Mutating a minibinder against a bacterial DUF5615 domain-containing protein

Target sequence: MKIFLDENLPRKLVRMLRAEGHDVESVYTLRLQGLANGKLYEFAKESFDLCFTRDSGFANAARGATTSTRLTLLRVTLLQKPQDEFVLDFITAFRKTDWGKFGNGDDWP

Starting binder sequence: SKAEQLEEVRHTRNKLRIVENFIGIAERMVAEEGSAFGAEMLPKFQEAQRELKRALARKKARAQ

This is the structural model for those sequences.
Amino acid sequence: MKIFLDENLPRKLVRMLRAEGHDVESVYTLRLQGLANGKLYEFAKESFDLCFTRDSGFANAARGATTSTRLTLLRVTLLQKPQDEFVLDFITAFRKTDWGKFGNGDDWP
Amino acid sequence: SKAEQLEEVRHTRNKLRIVENFIGIAERMVAEEGSAFGAEMLPKFQEAQRELKRALARKKARAQ
Repeated sequence: MKIFLDENLPRKLVRMLRAEGHDVESVYTLRLQGLANGKLYEFAKESFDLCFTRDSGFANAARGATTSTRLTLLRVTLLQKPQDEFVLDFITAFRKTDWGKFGNGDDWP
Repeated sequence: SKAEQLEEVRHTRNKLRIVENFIGIAERMVAEEGSAFGAEMLPKFQEAQRELKRALARKKARAQ
């Protein structure tokens, strides 16, 4: 899958998800850090299949955009923890997810 | 290693392709709709493109 990670997610997820065989970029890898939340949604929806964010405003914008897009944007609801524990929780949940069950703007997992 | 350097080149090319797609979208928003948002975003994407082009050139040289 083509996956986009929002600024609020740990940078090491890019490497870890690439090791799982996905095409992964983030706000940091594209050199686009510091933009206000949600500004990249209109641009990301043509280049990615899946986007993860912690930002409810970003997810709300996705739900409000009722157009035909193939991008599924998900709000990450995993508990806040030290980075290494959070990343392990993320990868664990990612591996067991049935992606067909999620709609744009849904909470994940 | 050589394999790791080639992988970095590949990733940088992919990033550049994505950013160039973002530029195209912003340009169409401005040209077709007069979008102030597209006009705001375009120079940000162009700066990212310049940085990625420089990074790509350096990584290609190292991978030789």

The target is a bacterial DUF5615 domain-containing protein, possibly just one domain of it, and the binder has 64 residues. All structures here are computed, and every gain or loss in binding is a prediction with no measurement behind it.

The site is a hydrophobic patch formed by the target's Leu30, Leu32, Leu35, Leu40, Phe43, Ala44 and Phe48. Around it lie the polar Arg18, Glu25, Thr29, Arg31, Lys39, Glu46 and Ser47. The starting binder covers the patch with two helices, the first supplying Ile18, Phe22, Ile25 and Met29, and the second Phe37, Met41 and Phe45. At the edges, the binder's Glu40 and Glu51 form salt bridges with the target's Lys39 and Arg31, respectively. Each round mutates the incumbent, the best design so far, and is judged against it.

Round 1. The binder's Asn14 goes to Asp and Leu52 to Arg, and predicted affinity is far lower. Originally Asn14 grazes the target's Glu25, while Leu52 rests against its Arg31. The variant has no reliable placement, so its contacts are unknown. Each mutation brings a charge near a like charge, making repulsion plausible at either site. The starting design remains the incumbent.

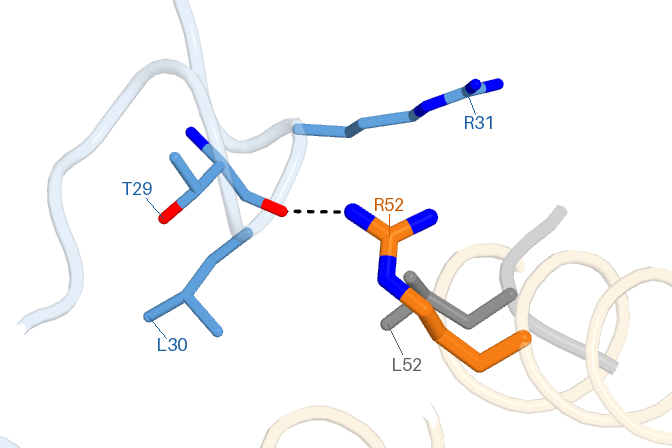
Leu52 to Arg near the target's Thr29, Leu30 and Arg31, with the old side chain gray, the new one orange and target residues blue. These views use one predicted model apiece and draw its polar contacts as dashes; the discussion ignores those that don't recur across predictions.

Round 2. With Asn14 to Gly and Phe22 to Trp, predicted affinity is higher. Gly14 gives up the faint touch on the target's Glu25. Trp22 keeps the phenylalanine's contacts with the target's Leu30, Leu32, Phe43 and Ala44, extends to Phe4, Ser47 and Phe48, and hydrogen-bonds to Ser47 and the Phe43 backbone. A larger ring bearing an NH seems suited to a hydrophobic pocket with a polar rim, although the two mutations are not separated. Both are carried forward.

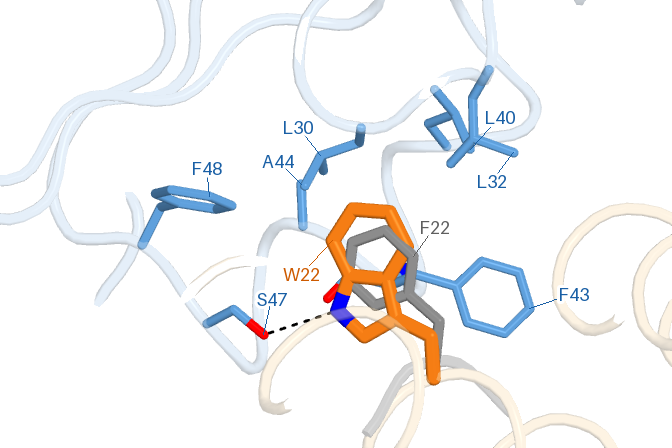
Phe22 to Trp among the target's Leu30, Leu32, Phe43, Ala44, Ser47 and Phe48.

Round 3. Changing both Trp22 and Ala26 to Val gives much lower predicted affinity, and no dependable bound structure. Valine can neither fill the tryptophan's space nor supply its side-chain hydrogen bonding. At position 26, it adds a branch where alanine already meets the target's Phe43. A cavity, crowding or both could be responsible, and the incumbent stays.

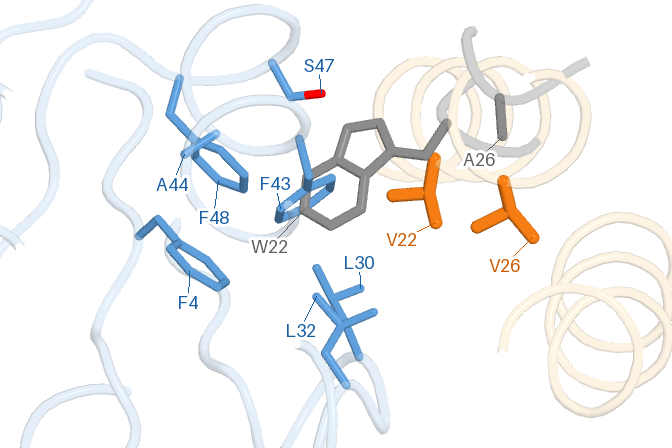
Trp22 to Val and Ala26 to Val, with the target's Phe4, Leu30, Leu32, Phe43 and Phe48.

Round 4. Phe45 to Met, on its own, leaves predicted affinity far lower. The ring lies against the target's Leu32, Leu40 and Phe43, whereas methionine reaches only Leu32. The binder's Glu40 and Met41 also lose the target's Lys39, and its Ala48 loses Leu32. A slender, flexible side chain may seat the second helix poorly, despite being hydrophobic. Phe45 is retained.

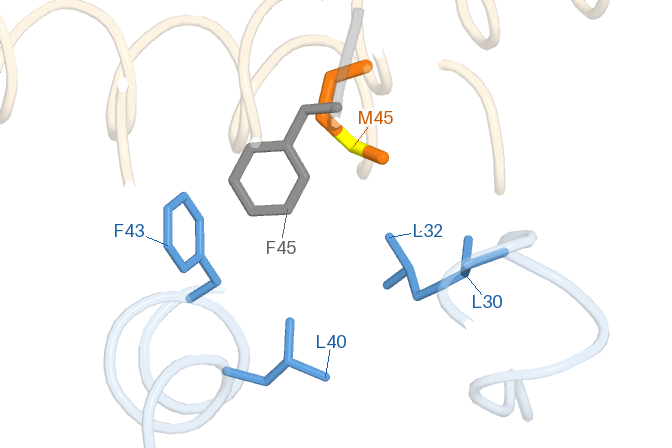
Phe45 to Met beside the target's Leu30, Leu32, Leu40 and Phe43.

Round 5. Asn21 to Lys and Ala55 to Arg together leave predicted affinity about the same. Asn21 only brushes the target's Glu46 and Ser47 in this incumbent, while Lys21 leans on Glu46 and hydrogen-bonds to its backbone. Arg55, however, puts positive charge near the target's Arg31, which alanine merely skims. The effects may cancel, or both may be small. Neither mutation is kept.

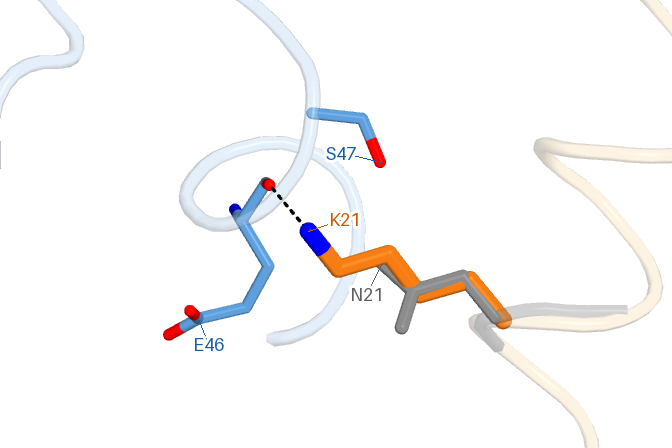
Asn21 to Lys next to the target's Glu46 and Ser47.

Round 6. Ile18 becomes Thr and Asn21 becomes Phe. Predicted affinity is much lower, and the binder's position is uncertain. Ile18 normally covers the target's Leu30 and Phe48, a surface that a smaller, more polar threonine probably suits less well. Phenylalanine meanwhile brings a bulky nonpolar ring to the polar edge at Glu46 and Ser47. Either could matter, and both are discarded.

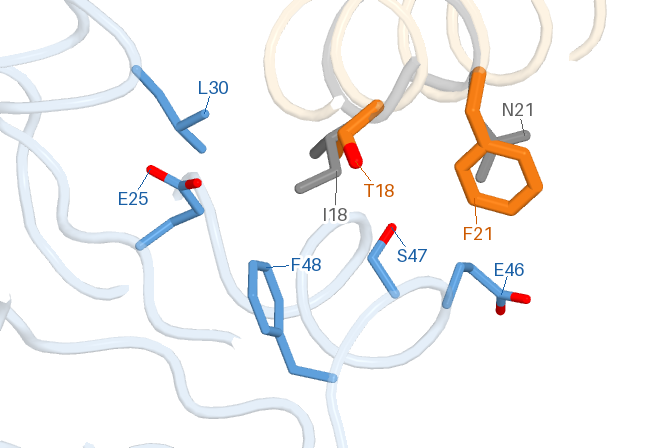
Ile18 to Thr and Asn21 to Phe, overlaid on the earlier pose, with the target's Leu30, Glu46, Ser47 and Phe48.

Round 7. For Asn21 to Tyr with Phe45 to Leu, predicted affinity is far lower. No trustworthy pose emerges to explain it. Tyrosine may be too large beside the target's Glu46 and Ser47, and leucine offers less surface than phenylalanine to Leu32, Leu40 and Phe43. This round alone cannot divide the cost between them. The incumbent is unchanged.

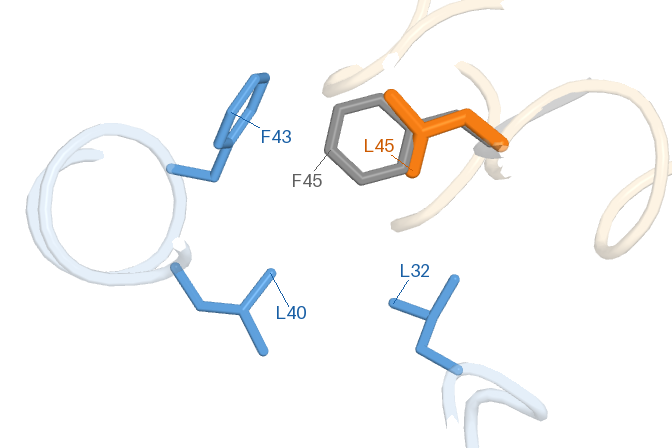
Phe45 to Leu with the target's Leu32, Leu40 and Phe43.

Round 8. Val19 to Leu and Phe37 to Leu yield higher predicted affinity. Val19 sits against the target's Leu30, whereas Leu19 makes only glancing contact with Leu30 and Leu32. Leu37 preserves the ring's contacts with the target's Lys39 and Phe43, and the binder's Glu40 now nestles against Lys39. These small shifts do not clearly explain the gain, though leucine generally favors a helix more than valine does. Both mutations join the incumbent.

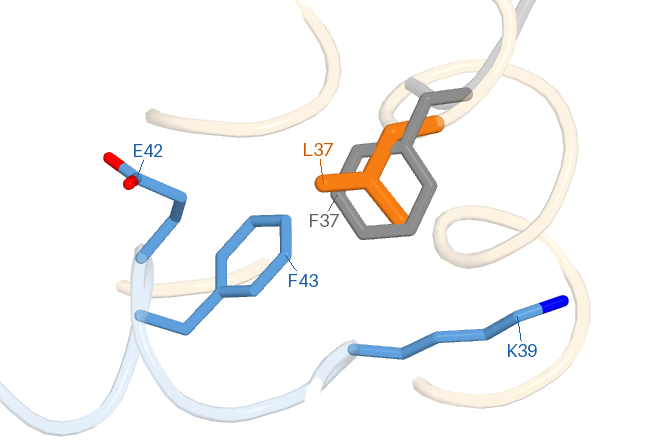
Phe37 to Leu alongside the target's Lys39, Glu42 and Phe43.

Round 9. Predicted affinity is lower when Lys15 changes to His. Histidine keeps the lysine's contacts with the target's Glu25, Thr29 and Leu30, and adds hydrogen bonds to Glu25 and the Thr29 backbone. The contacts therefore do not account for the result. Perhaps a rigid ring fits awkwardly here, or burying its polar atoms costs more than the bonds return. Lys15 stays.

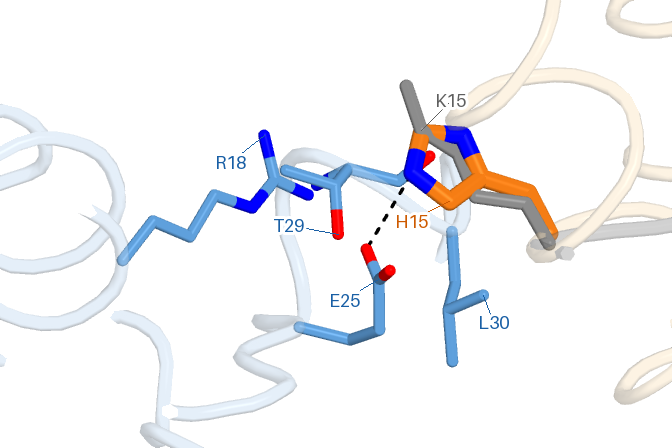
Lys15 to His near the target's Arg18, Glu25, Thr29 and Leu30.

Round 10. The pairing of Ile18 to Ala and Phe45 to Glu has far lower predicted affinity and no credible binding arrangement. Alanine removes most of the side chain that covers the target's Leu30 and Phe48. Glutamate puts a charge where the ring meets Leu32, Leu40 and Phe43. Both plausibly undermine the hydrophobic core, and neither is adopted.

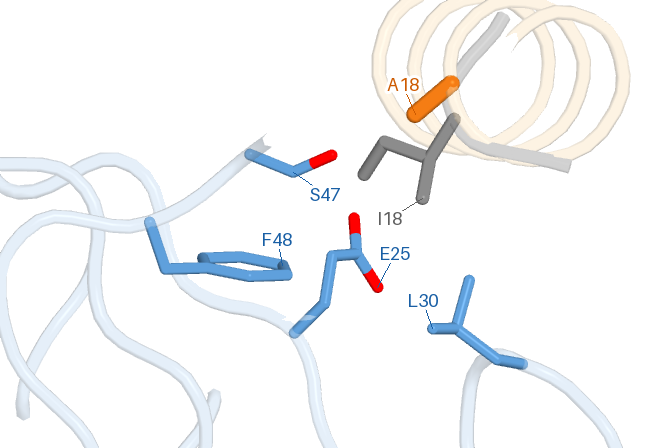
Ile18 to Ala, superimposed on the earlier pose, with the target's Glu25, Leu30, Ser47 and Phe48.

Round 11. Lys15 to Ser makes predicted affinity higher. In place of the lysine's broad contact with the target's Glu25, Thr29 and Leu30, serine hydrogen-bonds to Glu25, with a backbone bond contributing as well. The binder's Trp22 loses some contact with the target's Ser47 but keeps its hydrogen bond. Since histidine also bonds to Glu25, the advantage may lie in serine's small size, which could let the helix approach more comfortably. Ser15 enters the incumbent.

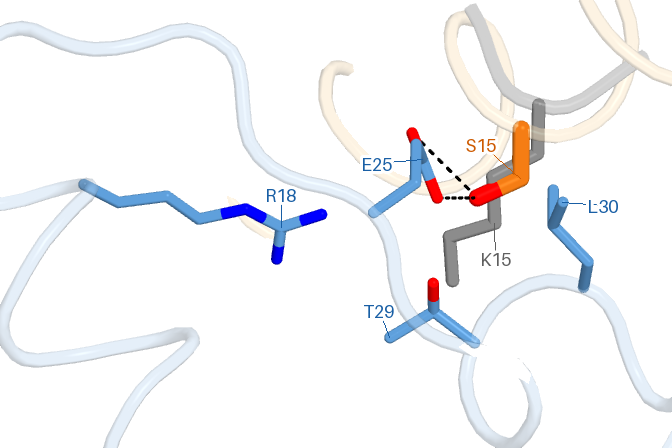
Lys15 to Ser near the target's Arg18, Glu25, Thr29 and Leu30.

Round 12. After Ser15 to Asn and Ala48 to Glu, predicted affinity is much lower, with the binding mode unresolved. Asparagine may disturb the serine's bonding to the target's Glu25. Ala48 is tucked against the target's Arg31 and Leu32, where glutamate might lack room despite the nearby positive charge. The incumbent keeps Ser15 and Ala48.

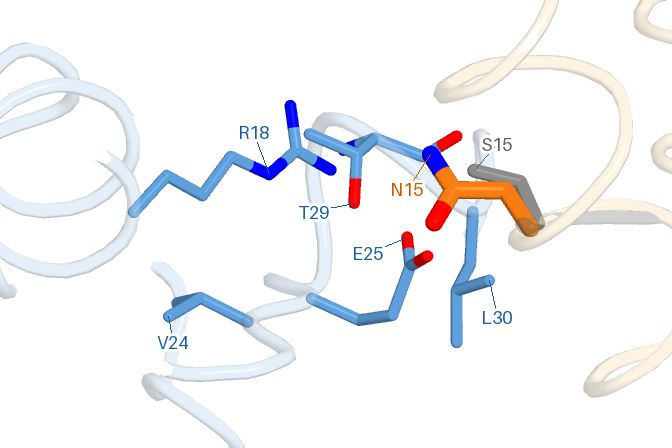
Ser15 to Asn, placed on the earlier pose, with the target's Arg18, Glu25, Thr29 and Leu30.

Round 13. Ala26 to Met comes with Leu37 to Arg, and the variant's predicted affinity is lower. Met26 has no stable target contact, losing the alanine's hold on Phe43. Leu37 spans the target's Lys39, Glu42 and Phe43, but Arg37 scarcely reaches the like-charged Lys39. New contacts elsewhere, including a hydrogen bond from the binder's Lys44 to the target's Gln33 backbone, apparently do not compensate. The binder also loses Ser15's backbone bond, Asn21's bond to the target's Ser47 and Trp22's contact with Phe4. The pair is set aside.

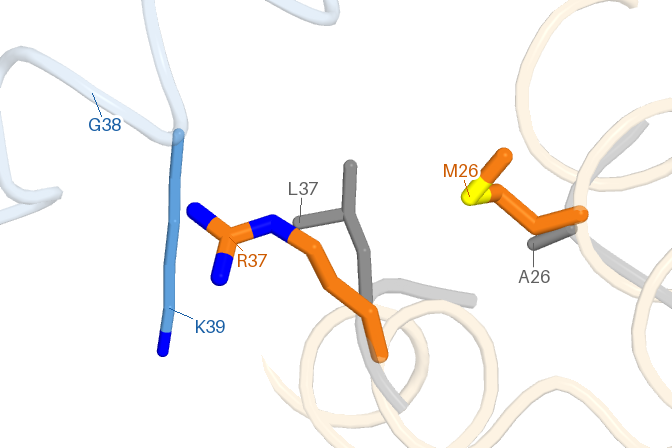
Leu37 to Arg and Ala26 to Met, with the old binder overlaid on the new pose and the target's Gly38 and Lys39.

Round 14. Ala26 to Asp alone produces far lower predicted affinity, and the complex cannot be placed with confidence. Alanine's methyl group faces the target's Phe43, so aspartate would probably bury an unpaired charge against a ring. Together with the valine and methionine variants, this suggests that position 26 prefers something small and nonpolar. Ala26 remains.

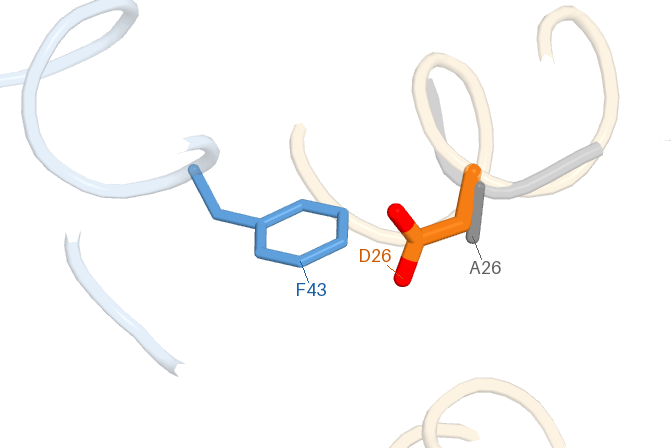
Ala26 to Asp, laid over the earlier pose, beside the target's Phe43.

Round 15. With Lys44 to Pro and Leu52 to Phe, predicted affinity is lower. Both positions keep their target partners, Leu35 for the former and Leu30 and Arg31 for the latter. A few contacts appear elsewhere, but the binder's Phe45 loses the target's Leu40, and its Ala48 loses Arg31 and Leu32. Proline could distort the second helix, or the larger ring could prop it away. The incumbent stands.

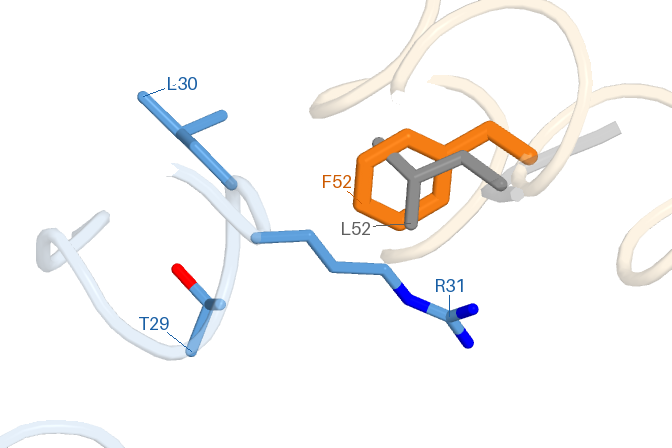
Leu52 to Phe against the target's Thr29, Leu30 and Arg31.

Round 16. Replacing both Phe45 and Leu52 with Gln results in far lower predicted affinity. Gln45 leaves the target's Leu32, Leu40 and Phe43, instead touching Arg31 and hydrogen-bonding to the Leu30 backbone. Gln52 makes no lasting contact where leucine meets Leu30 and Arg31. The whole binder shifts, and its Arg10 gains a salt bridge with the target's Asp23, while Ser15, Asn21 and Trp22 each lose an interaction. The new polar contacts seem a poor trade for hydrophobic ones, and both mutations are dropped.

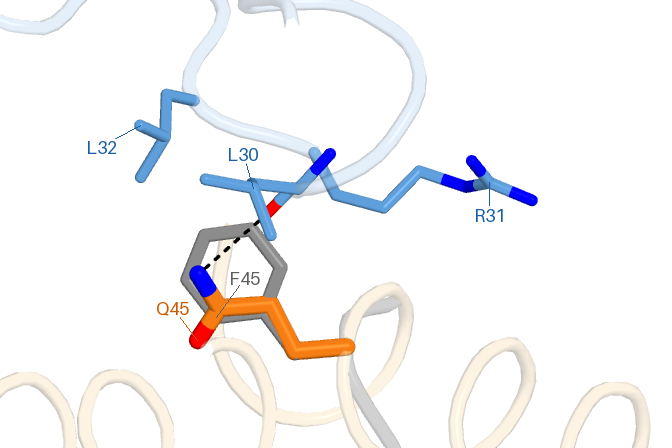
Phe45 to Gln, with the old binder superimposed on the new pose and the target's Leu30, Arg31 and Leu32.

Round 17. Phe45 to Leu, now by itself, leaves predicted affinity essentially unchanged. Leucine holds the target's Leu32 and Phe43 but misses Leu40. The binder's His11 gains a hydrogen bond to the target's Arg18, and its Leu19 settles against Leu30. An aromatic ring thus seems dispensable, with branched leucine filling the space better than methionine. This casts suspicion on Tyr21 in round 7, although the incumbent has changed since then. Phe45 is kept.

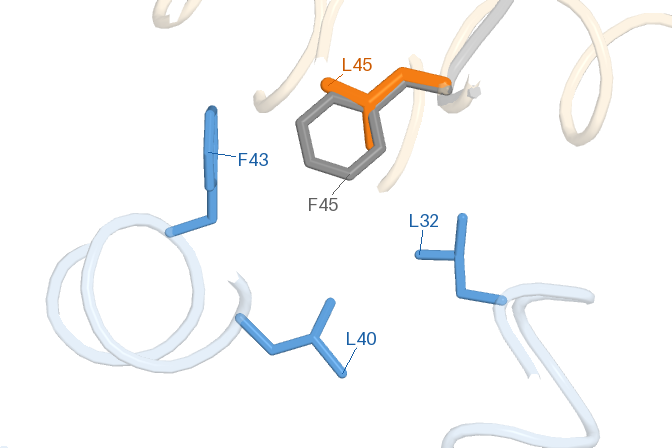
Phe45 to Leu amid the target's Leu32, Leu40 and Phe43.

Round 18. Gly14 to Pro gives lower predicted affinity. Either residue only grazes the target's Glu25. Farther away, the binder's Glu51 gains contact with the target's Arg31 and its Leu52 loses Leu30. Local contacts explain little, but proline lacks a backbone NH and may strain the first helix next to Ser15. Gly14 is retained.

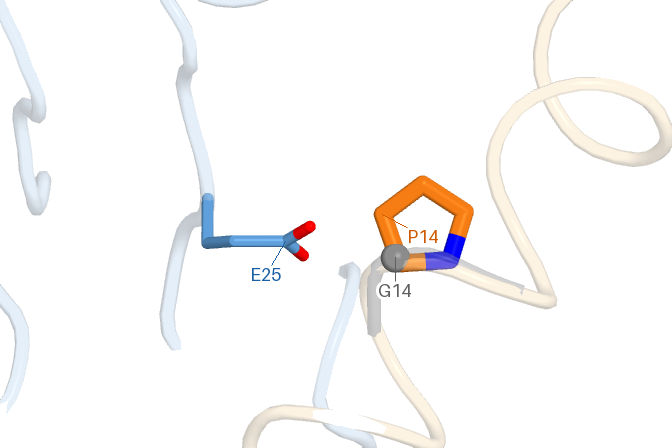
Gly14 to Pro near the target's Glu25.

The best design overall is the incumbent from round 11, carrying Asn14 to Gly, Lys15 to Ser, Val19 to Leu, Phe22 to Trp and Phe37 to Leu. Its predicted affinity is far higher than the starting design's, and its interface is modelled with confidence.

Final binder sequence: SKAEQLEEVRHTRGSLRILENWIGIAERMVAEEGSALGAEMLPKFQEAQRELKRALARKKARAQ

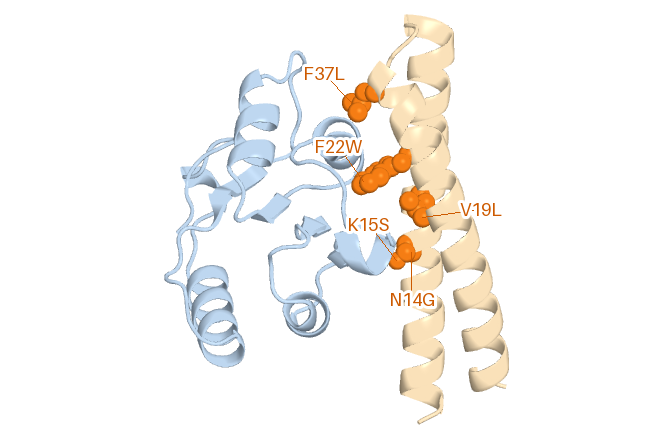
The whole final complex, with the target pale blue, the binder pale orange and side chains that differ from the start as orange spheres.

For this target, the predictions favor a well-filled hydrophobic core. The binder's Trp22 fills the pocket around the target's Leu30, Leu32, Phe43 and Phe48 while hydrogen-bonding at its rim. Position 45 suits Phe or Leu, and Ile18, Leu37 and Leu52 extend the nonpolar cover, though these three are changed only in pairs. Ile25, Met29 and Met41 also surround the target's Phe43, and Glu40 and Glu51 supply salt bridges, but none is tested. Small residues are favored at the apparently tight spots: Ala26 against the target's Phe43, and Ser15 as a hydrogen-bonding partner for its Glu25.

The predictions argue against Met at position 45, Asp at 26, His at 15 and Pro at 14. Less directly, they discourage polar residues in the core, large rings at position 21, extra bulk at 26 or 48, and arginine at 37 or 52, facing the target's Lys39 and Arg31. Added hydrogen bonds appear worthwhile only when the hydrophobic fit is preserved and the side chain suits the space.